The antibody Fv described here covers a patch of strands and adjoining loops on a DUF5753 domain-containing protein from Nocardia. This surface mixes leucine, isoleucine and aromatic side chains with arginines and serines.

The target sequence, which may be one domain of the protein, is: MATNAVDVREYPLLGGQTAYAVTRGTHTILVTPPSRISSPTHWEIWRLRSSCTLARARTAAEGIEHAHAILTR

The starting design is: VH: QVQLVESGGGLVKPGGSLRLSCVSSGFNILLNFMSWVRQAPGGGLEWVANIVPRINLKYYVDSVKGRFTSSRDNTKNSLFLQLNSLRAEDTGIYYCTRTYGDDENWGQGTLVTVSS VL: DVVLTQSPLSLPVILGQPASISCRSSQSRLDLDGNDRLNWFQQRPGQSPRRLIYKASNRDSGVPERFSGSGSGTDFTLEISRVEAEDVGIYYCMQDTDSSETFGQGTKVEIK

The predicted pose of the binder on its target:
């Protein structure tokens, strides 16, 4: 049975950083910390499948709020 | 230009193991959505596994959970699929695929035959 | 789980005539961006699958204009406006969610 609740899961990364998967039903938005190979100054908010950036944020919390807003609009 | 080349298929007995490789070029494997799709004898396509860009998040079709493991080696720009506890129904051609935005690319496939 | 049901499963065609394949999804294919995540693949004999159509109606690069996709929500159609000999093969619809993929059963297209 599909749920309309938003779920946030943590994924530890090398170097002590954490990524987040924000999910509602079958839709997942990733929130990833700054990285020299993608976004050196900002957290990225992006769709799991397409790998395209939807938003940027300065903090994990702001990034999760962006992801929540995308999933509930 | 994007290329995906699978290898590592072969003939193996039930209960055996194989390690499939997908050597990639023209894109950074770490930043791309990578998948394995298999095709049974007589046709029919079945997605097997994904690995998510940048993070170690992986998804598998139920029939292979606990038996197959996907991974990547970013220094070799390569994707791997470890096939353990193989069964006859795992027989097929295994394709490596890449997705980025609206772009999608498939390799030529590598044949896995599981037979006594 | 999303189930894709193709119809027909076998499609004999006449060269130069139109052909049509249907795909019905058990759940809506609409994604967060308002696109229907339903794709069409062609597999010619002895070849790897090749994507023809993505997001219901967009032709992939290099795909002839005689191929078109339409539909939304749960019902989708692939059309070939004028069948050519090279169009023989198996056609699959495919859906992708953020974490998985599902293929239809395939439709075998062959020349009468």
């Amino acid at each position: 049975m599909a749920t309309n609740a938003v779920d946030v899961r943590e994924y530890p990364l090398l170097g002590g950083q954490t990524a987040y998967a924000v999910t509602r039903g079958t839709h997942t938005i990733l929130v990833t910390p700054p990285s020299r190979i993608s976004s050196p100054t900002h957290w990225e908010i992006w769709r799991l499948r397409s790998s395209c950036t939807l938003a940027r944020a300065r903090t994990a919390a702001e990034g999760i709020e962006h992801a929540h807003a995308i999933l509930t609009r | 230009q994007v290329q995906l080349v699978e290898s590592g298929g072969g003939l193996v007995k039930p209960g055996g193991s194989l390690r499939l490789s997908c050597v990639s070029s023209g894109f950074n494997i770490l930043l791309n959505f990578m998948s394995w799709v298999r095709q049974a004898p007589g046709g029919g396509l079945e997605w097997v596994a994904n690995i998510v860009p940048r993070i170690n998040l992986k998804y598998y079709v139920d029939s292979v959970k606990g038996r197959f493991t996907s991974s990547r080696d970013n220094t070799k720009n390569s994707l791997f699929l470890q096939l353990n506890s193989l069964r006859a129904e795992d027989t097929g051609i295994y394709y490596c695929t890449r997705t980025y935005g609206d772009d999608e690319n498939w390799g030529q496939g590598t044949l896995v035959t599981v037979s006594s | 789980d999303v189930v894709l049901t193709q119809s027909p499963l076998s499609l004999p065609v006449i060269l130069g005539q139109p052909a049509s394949i249907s795909c019905r999804s058990s759940q809506s294919r609409l994604d967060l961006d308002g696109n229907d995540r339903l794709n069409w693949f062609q597999q010619r004999p002895g070849q790897s699958p090749r994507r023809l159509i993505y997001k219901a109606s967009n032709r992939d690069s290099g795909v002839p204009e005689r191929f078109s996709g339409s539909g939304s929500g749960t019902d989708f159609t692939l059309e070939i406006s004028r069948v050519e000999a090279e169009d023989v093969g198996i056609y699959y619809c495919m859906q992708d969610t953020d974490s998985s993929e599902t293929f239809g059963q395939g439709t075998k297209v062959e020349i009468k």

All structures and effects on binding here are computed rather than measured, with each outcome reflecting how a prediction rates the interface. H: and L: mark the binder's heavy and light chains, and target residues have no prefix. Numbering is sequential along each chain rather than following an antibody scheme.

What does H:Gly101Asp do in CDR-H3?

The variant ranks about level with the starting design. Glycine's backbone hydrogen bond with Ser50 gives way to hydrogen bonds from the aspartate to Ser51, while L:Asp31 loses its salt bridge with Arg47. Gains and losses may cancel, and the mutation is not kept.

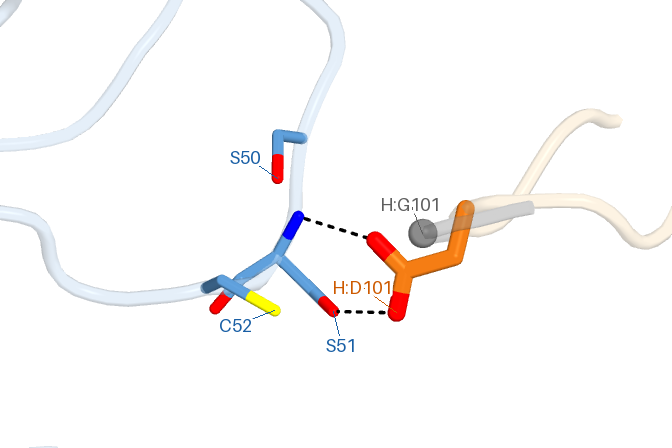
H:Gly101Asp is shown with the old residue in gray, the new one in orange, and the target's Ser50, Ser51 and Cys52 in blue. Dashes in these pictures mark polar contacts in a single prediction; a bond that most other predictions lack is treated as absent in the text.

How does H:Pro53Thr/H:Thr99Tyr/L:Asp33Gln fare?

The predicted effect is neutral, so the starting design stays. H:Thr53 gives up the proline's packing against Trp46, and H:Tyr99 only grazes Arg49. L:Gln33 holds Arg47 by a hydrogen bond instead of a salt bridge, and the L:Asp31 bridge also goes, suggesting that these charge pairs are dispensable here.

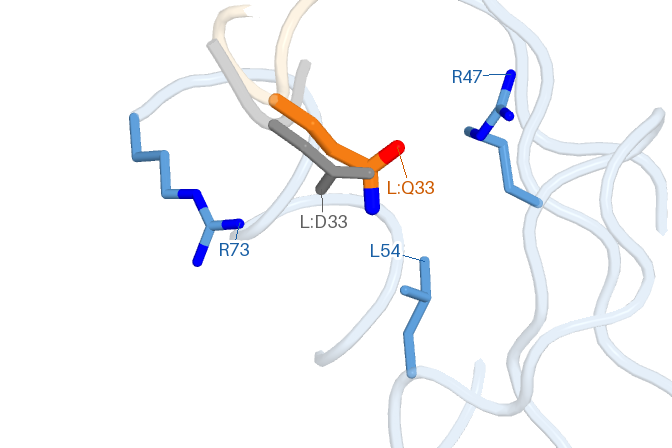
L:Asp33Gln appears with the target's Arg47, Leu54 and Arg73.

What happens with L:Ser99Ala in CDR-L3?

The ranking hardly moves, and the serine stays. It only brushes Leu48 and Arg49, whereas the alanine's backbone forms a hydrogen bond to Arg49. Neighboring L:Ser100 loses its own such bond, so the interaction seems merely to shift along the loop.

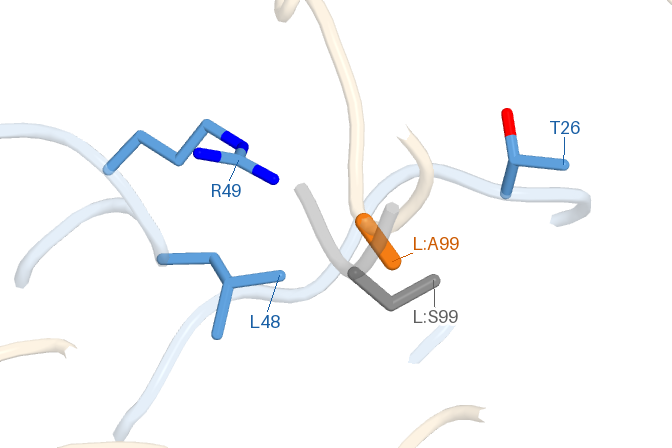
L:Ser99Ala is drawn with Thr26, Leu48 and Arg49.

What about L:Thr97Asp in the same loop?

This variant ranks about the same and is set aside. The aspartate preserves the threonine's backbone hydrogen bond to Arg49 and adds contact with Thr26. Packing by the heavy chain is gained at Tyr11 and Arg49 but reduced at Trp46 and Leu48.

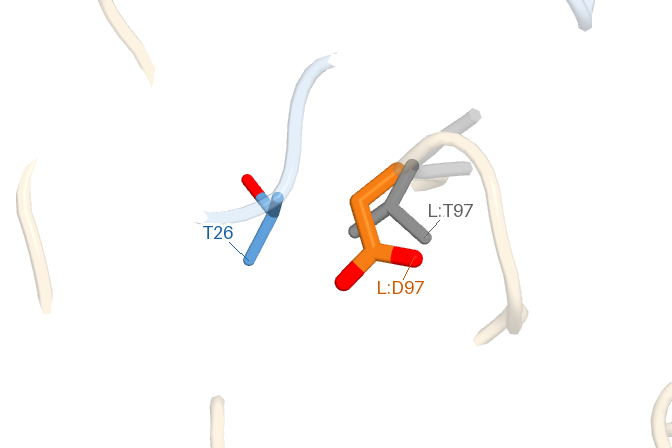
L:Thr97Asp is shown beside Thr26.

How does L:Thr97Pro compare?

It ranks higher and becomes the best design so far. The threonine's backbone bond to Arg49 disappears, and the proline makes no consistent contact in this model. CDR-H2 gains packing against Tyr11, Leu30 and Thr32, although other contacts are lost. Proline restricts the backbone and may favor a useful loop shape, but its own contacts do not explain the gain.

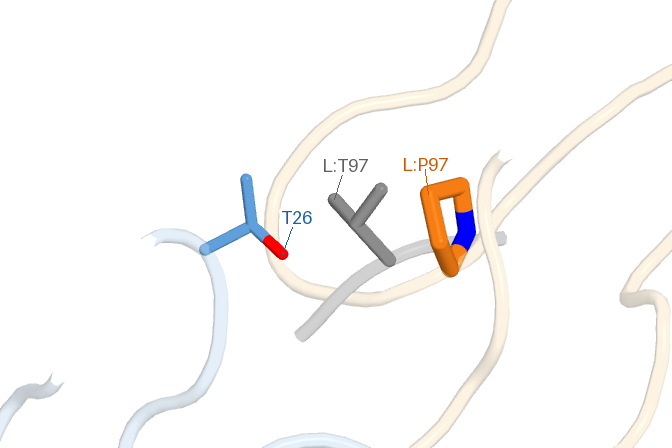
L:Thr97Pro is shown beside Thr26.

What does H:Gly101Asp do with L:Pro97 in place?

Its predicted effect is again neutral, and glycine remains. In place of glycine's backbone bond with Ser50, the aspartate pairs with the Arg49 backbone and hydrogen bonds to Ser50 and Ser51. Losses elsewhere, at Leu30 and Thr28, may offset this polar network.

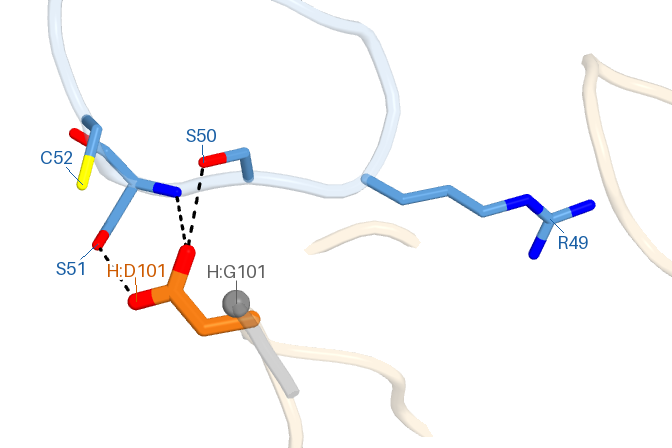
H:Gly101Asp appears with Arg49, Ser50, Ser51 and Cys52.

What follows from H:Tyr100Ser/L:Asp33Trp/L:Asp98Ser?

The variant ranks far lower and is dropped. Beforehand, H:Tyr100 rests against Ser51, L:Asp33 pairs with Arg47, and L:Asp98 contacts Thr28, Leu48 and Arg49. Afterward, the binder cannot be placed reliably, so there are no new contacts to read. Removing acidic groups near the target's arginines may contribute, but no single mutation can be blamed.

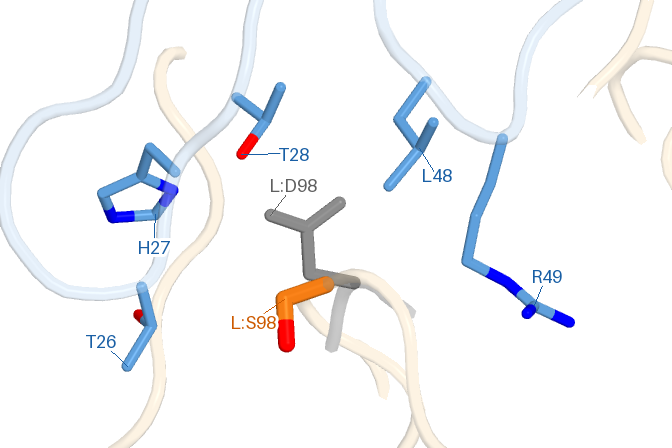
L:Asp98Ser is drawn with Thr26, His27, Thr28, Leu48 and Arg49.

Where does L:Ser99Thr rank?

It comes out about even with the best design so far and is not adopted. With its extra methyl group, threonine settles against Leu48, which serine only skims, but L:Asp98 loses its hydrogen bond to the Thr28 backbone.

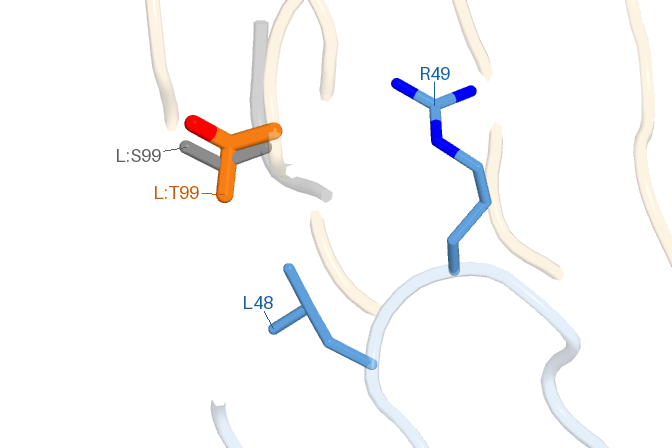
L:Ser99Thr is shown with Leu48 and Arg49.

What is the effect of H:Thr99Val in CDR-H3?

Predicted binding is essentially unchanged, so threonine stays. The similarly shaped valine also lies against Arg49, suggesting that the hydroxyl matters little. Elsewhere, L:Ser100 loses its backbone bond to that arginine.

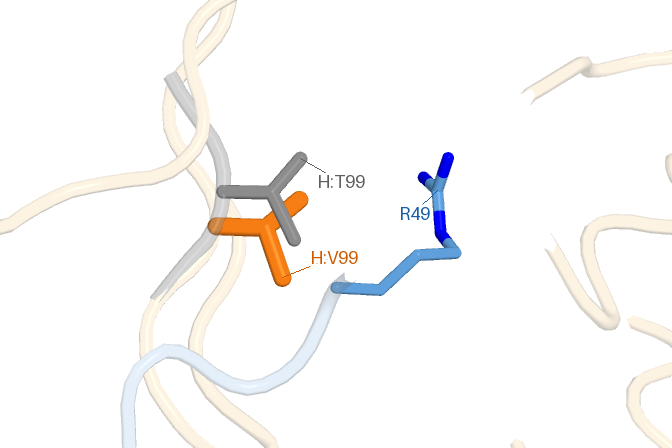
H:Thr99Val appears beside Arg49.

And H:Tyr100Asp, one position along?

This variant is predicted to bind much more tightly and becomes the best design so far. Tyrosine simply leans on Ser51, whereas aspartate hydrogen bonds to both its side chain and its backbone. Next door, H:Gly101 switches backbone partner from Ser50 to Arg49. A short hydrogen bond acceptor probably suits this polar loop better than a bulky ring does.

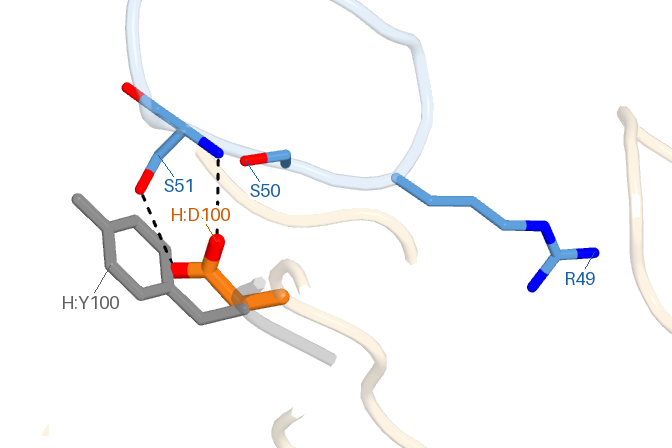
H:Tyr100Asp is drawn with Arg49, Ser50 and Ser51.

What comes of H:Pro53Lys/L:Ser99Gly/L:Glu101Asn?

The predicted effect is positive, and all three mutations are carried forward. In CDR-H2, H:Lys53 retains the proline's packing against Leu30 and Trp46 and adds hydrogen bonds to the backbone of Arg47, Leu48 and Ser50. L:Gly99 stays at the fringe, and L:Asn101 replaces a salt bridge to Arg49 with a hydrogen bond. Lysine's hydrocarbon stem and charged tip plausibly suit a nonpolar patch beside backbone carbonyls, but no variant isolates its contribution.

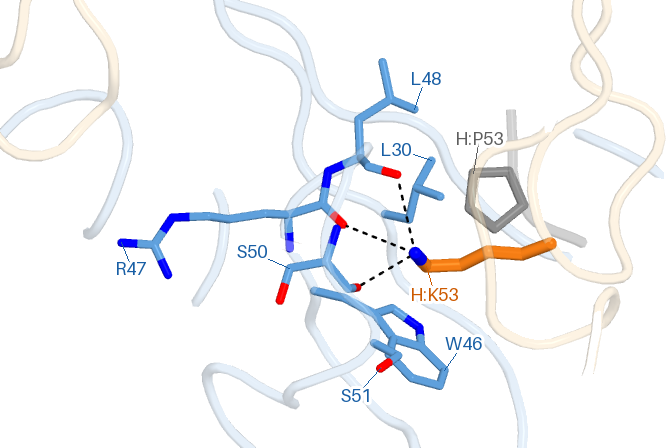
H:Pro53Lys is shown among Leu30, Trp46, Arg47, Leu48, Ser50 and Ser51.

What does L:Ser100Ile change in CDR-L3?

The rank stays about the same, and serine is retained. Isoleucine loses the backbone hydrogen bond to Arg49 and scarcely reaches that residue, while H:Arg54 gains packing against Pro33. The lost bond appears not to be essential.

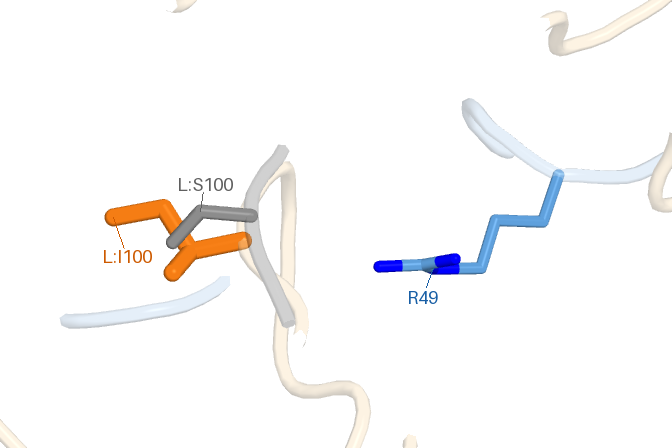
L:Ser100Ile appears next to Arg49.

How does H:Asp100Tyr/L:Arg29Tyr/L:Leu30Val turn out?

It is predicted to bind more weakly and is discarded. The restored H:Tyr100 bonds to the Ser51 backbone but not its side chain, and H:Lys53 loses its bonds to Arg47 and Leu48. The CDR-L1 replacements meet Thr26 and skim His27 much as before. Given the earlier result for H:Tyr100Asp alone, its reversal is the likeliest cause, though the other mutations may contribute.

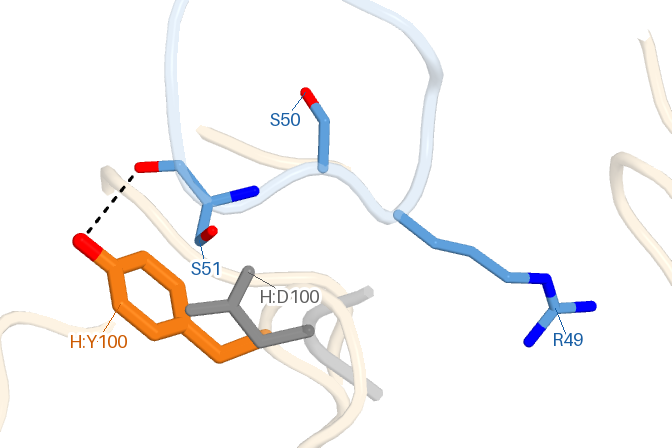
H:Asp100Tyr is drawn with Arg49, Ser50 and Ser51.

What happens in CDR-H2 with H:Arg54Tyr?

The predicted effect is strongly negative, so arginine stays. It hydrogen bonds to the Pro33 backbone and lies against Ile37. Tyrosine instead contacts Thr32 and Trp46 and bonds to Ser35, while H:Lys53 loses its bond to Leu48. The ring's new contacts apparently cannot replace those of the long, flexible arginine.

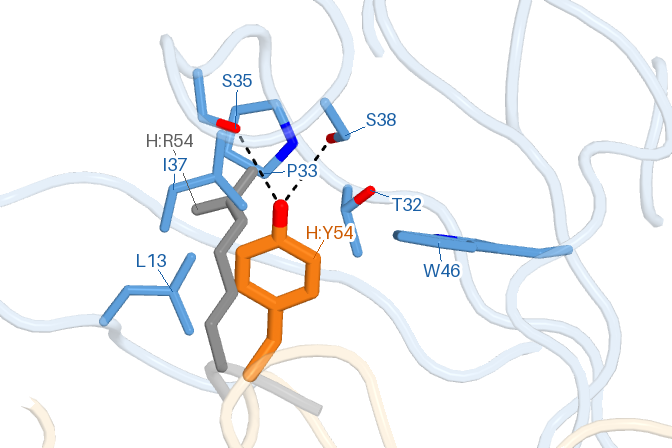
H:Arg54Tyr is shown with target residues including Thr32, Pro33, Ser35, Ile37 and Trp46.

What about a small side chain there, with H:Arg54Ser?

This also ranks far lower and is not kept. Serine makes no lasting contact with Pro33, Ile37 or any other target residue, and packing by H:Lys53 on Leu30 and H:Asp100 on Ser51 disappears. Since both a large and a small replacement fare poorly, arginine's reach, charge or bond to the backbone probably matters.

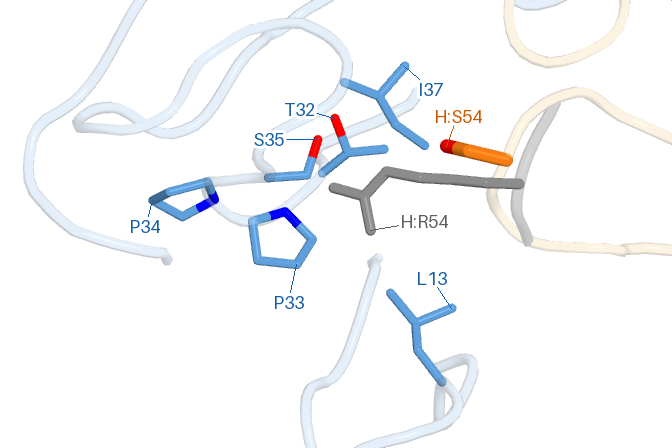
H:Arg54Ser appears with Leu13, Thr32, Pro33, Pro34, Ser35 and Ile37.

Where does L:Arg29Asn/L:Arg37Trp/L:Asp98Gln land?

It ranks lower than the best design so far and is dropped. L:Asn29 largely loses the arginine's contact with Thr26. L:Gln98 still meets Thr26 but lacks the aspartate's His27 contact and Thr28 hydrogen bonds, and H:Lys53 lets go of Arg47 and Leu48. L:Trp37 removes a positive charge near Arg49 without making a stable contact. Any relief from repulsion seems outweighed, though the individual effects cannot be separated.

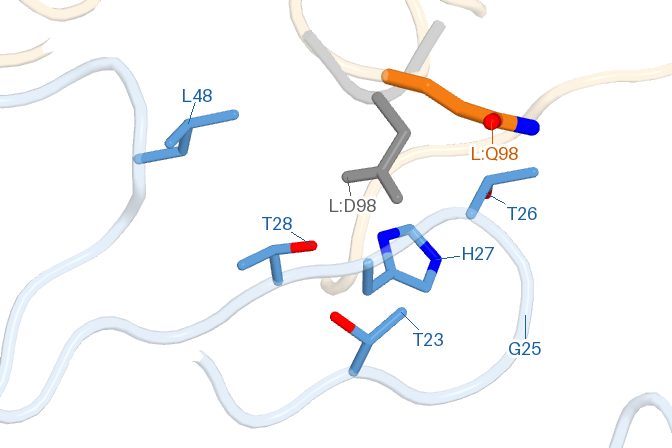
L:Asp98Gln is drawn with target residues including Thr26, His27, Thr28 and Leu48.

What does H:Leu57Phe do in CDR-H2?

Its predicted effect is neutral, and leucine remains. Phenylalanine keeps the Tyr11 contact and extends to Ala21, Thr28 and Leu48, while L:Pro97 loses a backbone bond to Arg49 that is present in the best design so far. There seems to be room for a ring, but no clear reward.

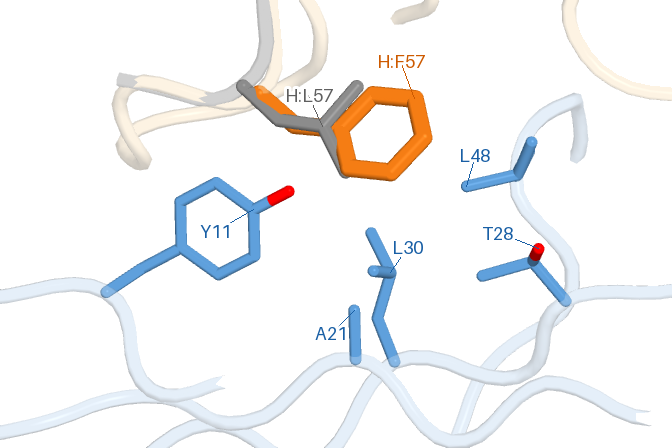
H:Leu57Phe is shown with Tyr11, Ala21, Thr28, Leu30 and Leu48.

The best design overall carries H:Pro53Lys/H:Tyr100Asp/L:Thr97Pro/L:Ser99Gly/L:Glu101Asn. It ranks far higher than the starting design, and its interface is predicted with confidence.

Its sequence is: VH: QVQLVESGGGLVKPGGSLRLSCVSSGFNILLNFMSWVRQAPGGGLEWVANIVKRINLKYYVDSVKGRFTSSRDNTKNSLFLQLNSLRAEDTGIYYCTRTDGDDENWGQGTLVTVSS VL: DVVLTQSPLSLPVILGQPASISCRSSQSRLDLDGNDRLNWFQQRPGQSPRRLIYKASNRDSGVPERFSGSGSGTDFTLEISRVEAEDVGIYYCMQDPDGSNTFGQGTKVEIK

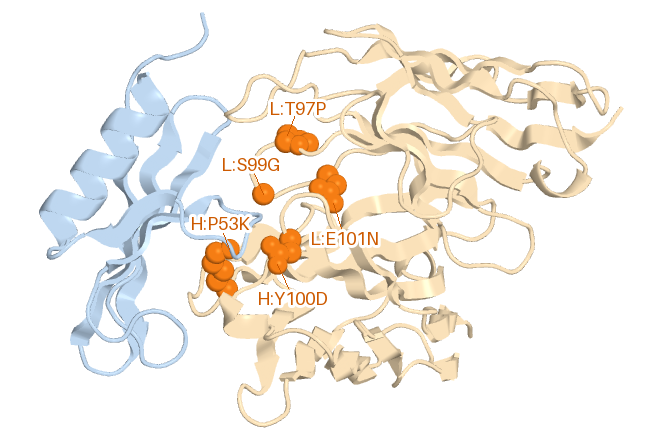
The whole final complex is shown with the target in pale blue, the binder in pale orange, and the side chains that differ from the start as orange spheres.

Against this target, the predictions favor side chains that hydrogen bond to its loops, including their backbone. The clearest cases are a short acceptor, H:Asp100, at Ser51 and a long donor, H:Arg54, reaching Pro33 alongside Ile37. Proline is favored at L:97, perhaps for loop shape. H:Lys53 links the Leu30 and Trp46 patch to the backbone around Leu48, although its support comes from a combined variant.

Around these, the modelled interface has nonpolar side chains on nonpolar surface: H:Leu30 and H:Leu31 on Ile37, H:Phe33 on Leu48, H:Ile55 on Leu13 and Leu30, and H:Leu57 on Tyr11. L:Asp33 pairs with Arg47, and L:Asp98 bonds to Thr28. The latter looks worth keeping, since both variants that replace it rank lower, albeit with other mutations present.

The predictions argue against tyrosine or serine at H:54 and against returning to tyrosine at H:100. They also give little reason to add contacts for their own sake, as extra packing at H:57 or L:99 and extra hydrogen bonds at H:101 leave the ranking about where it is.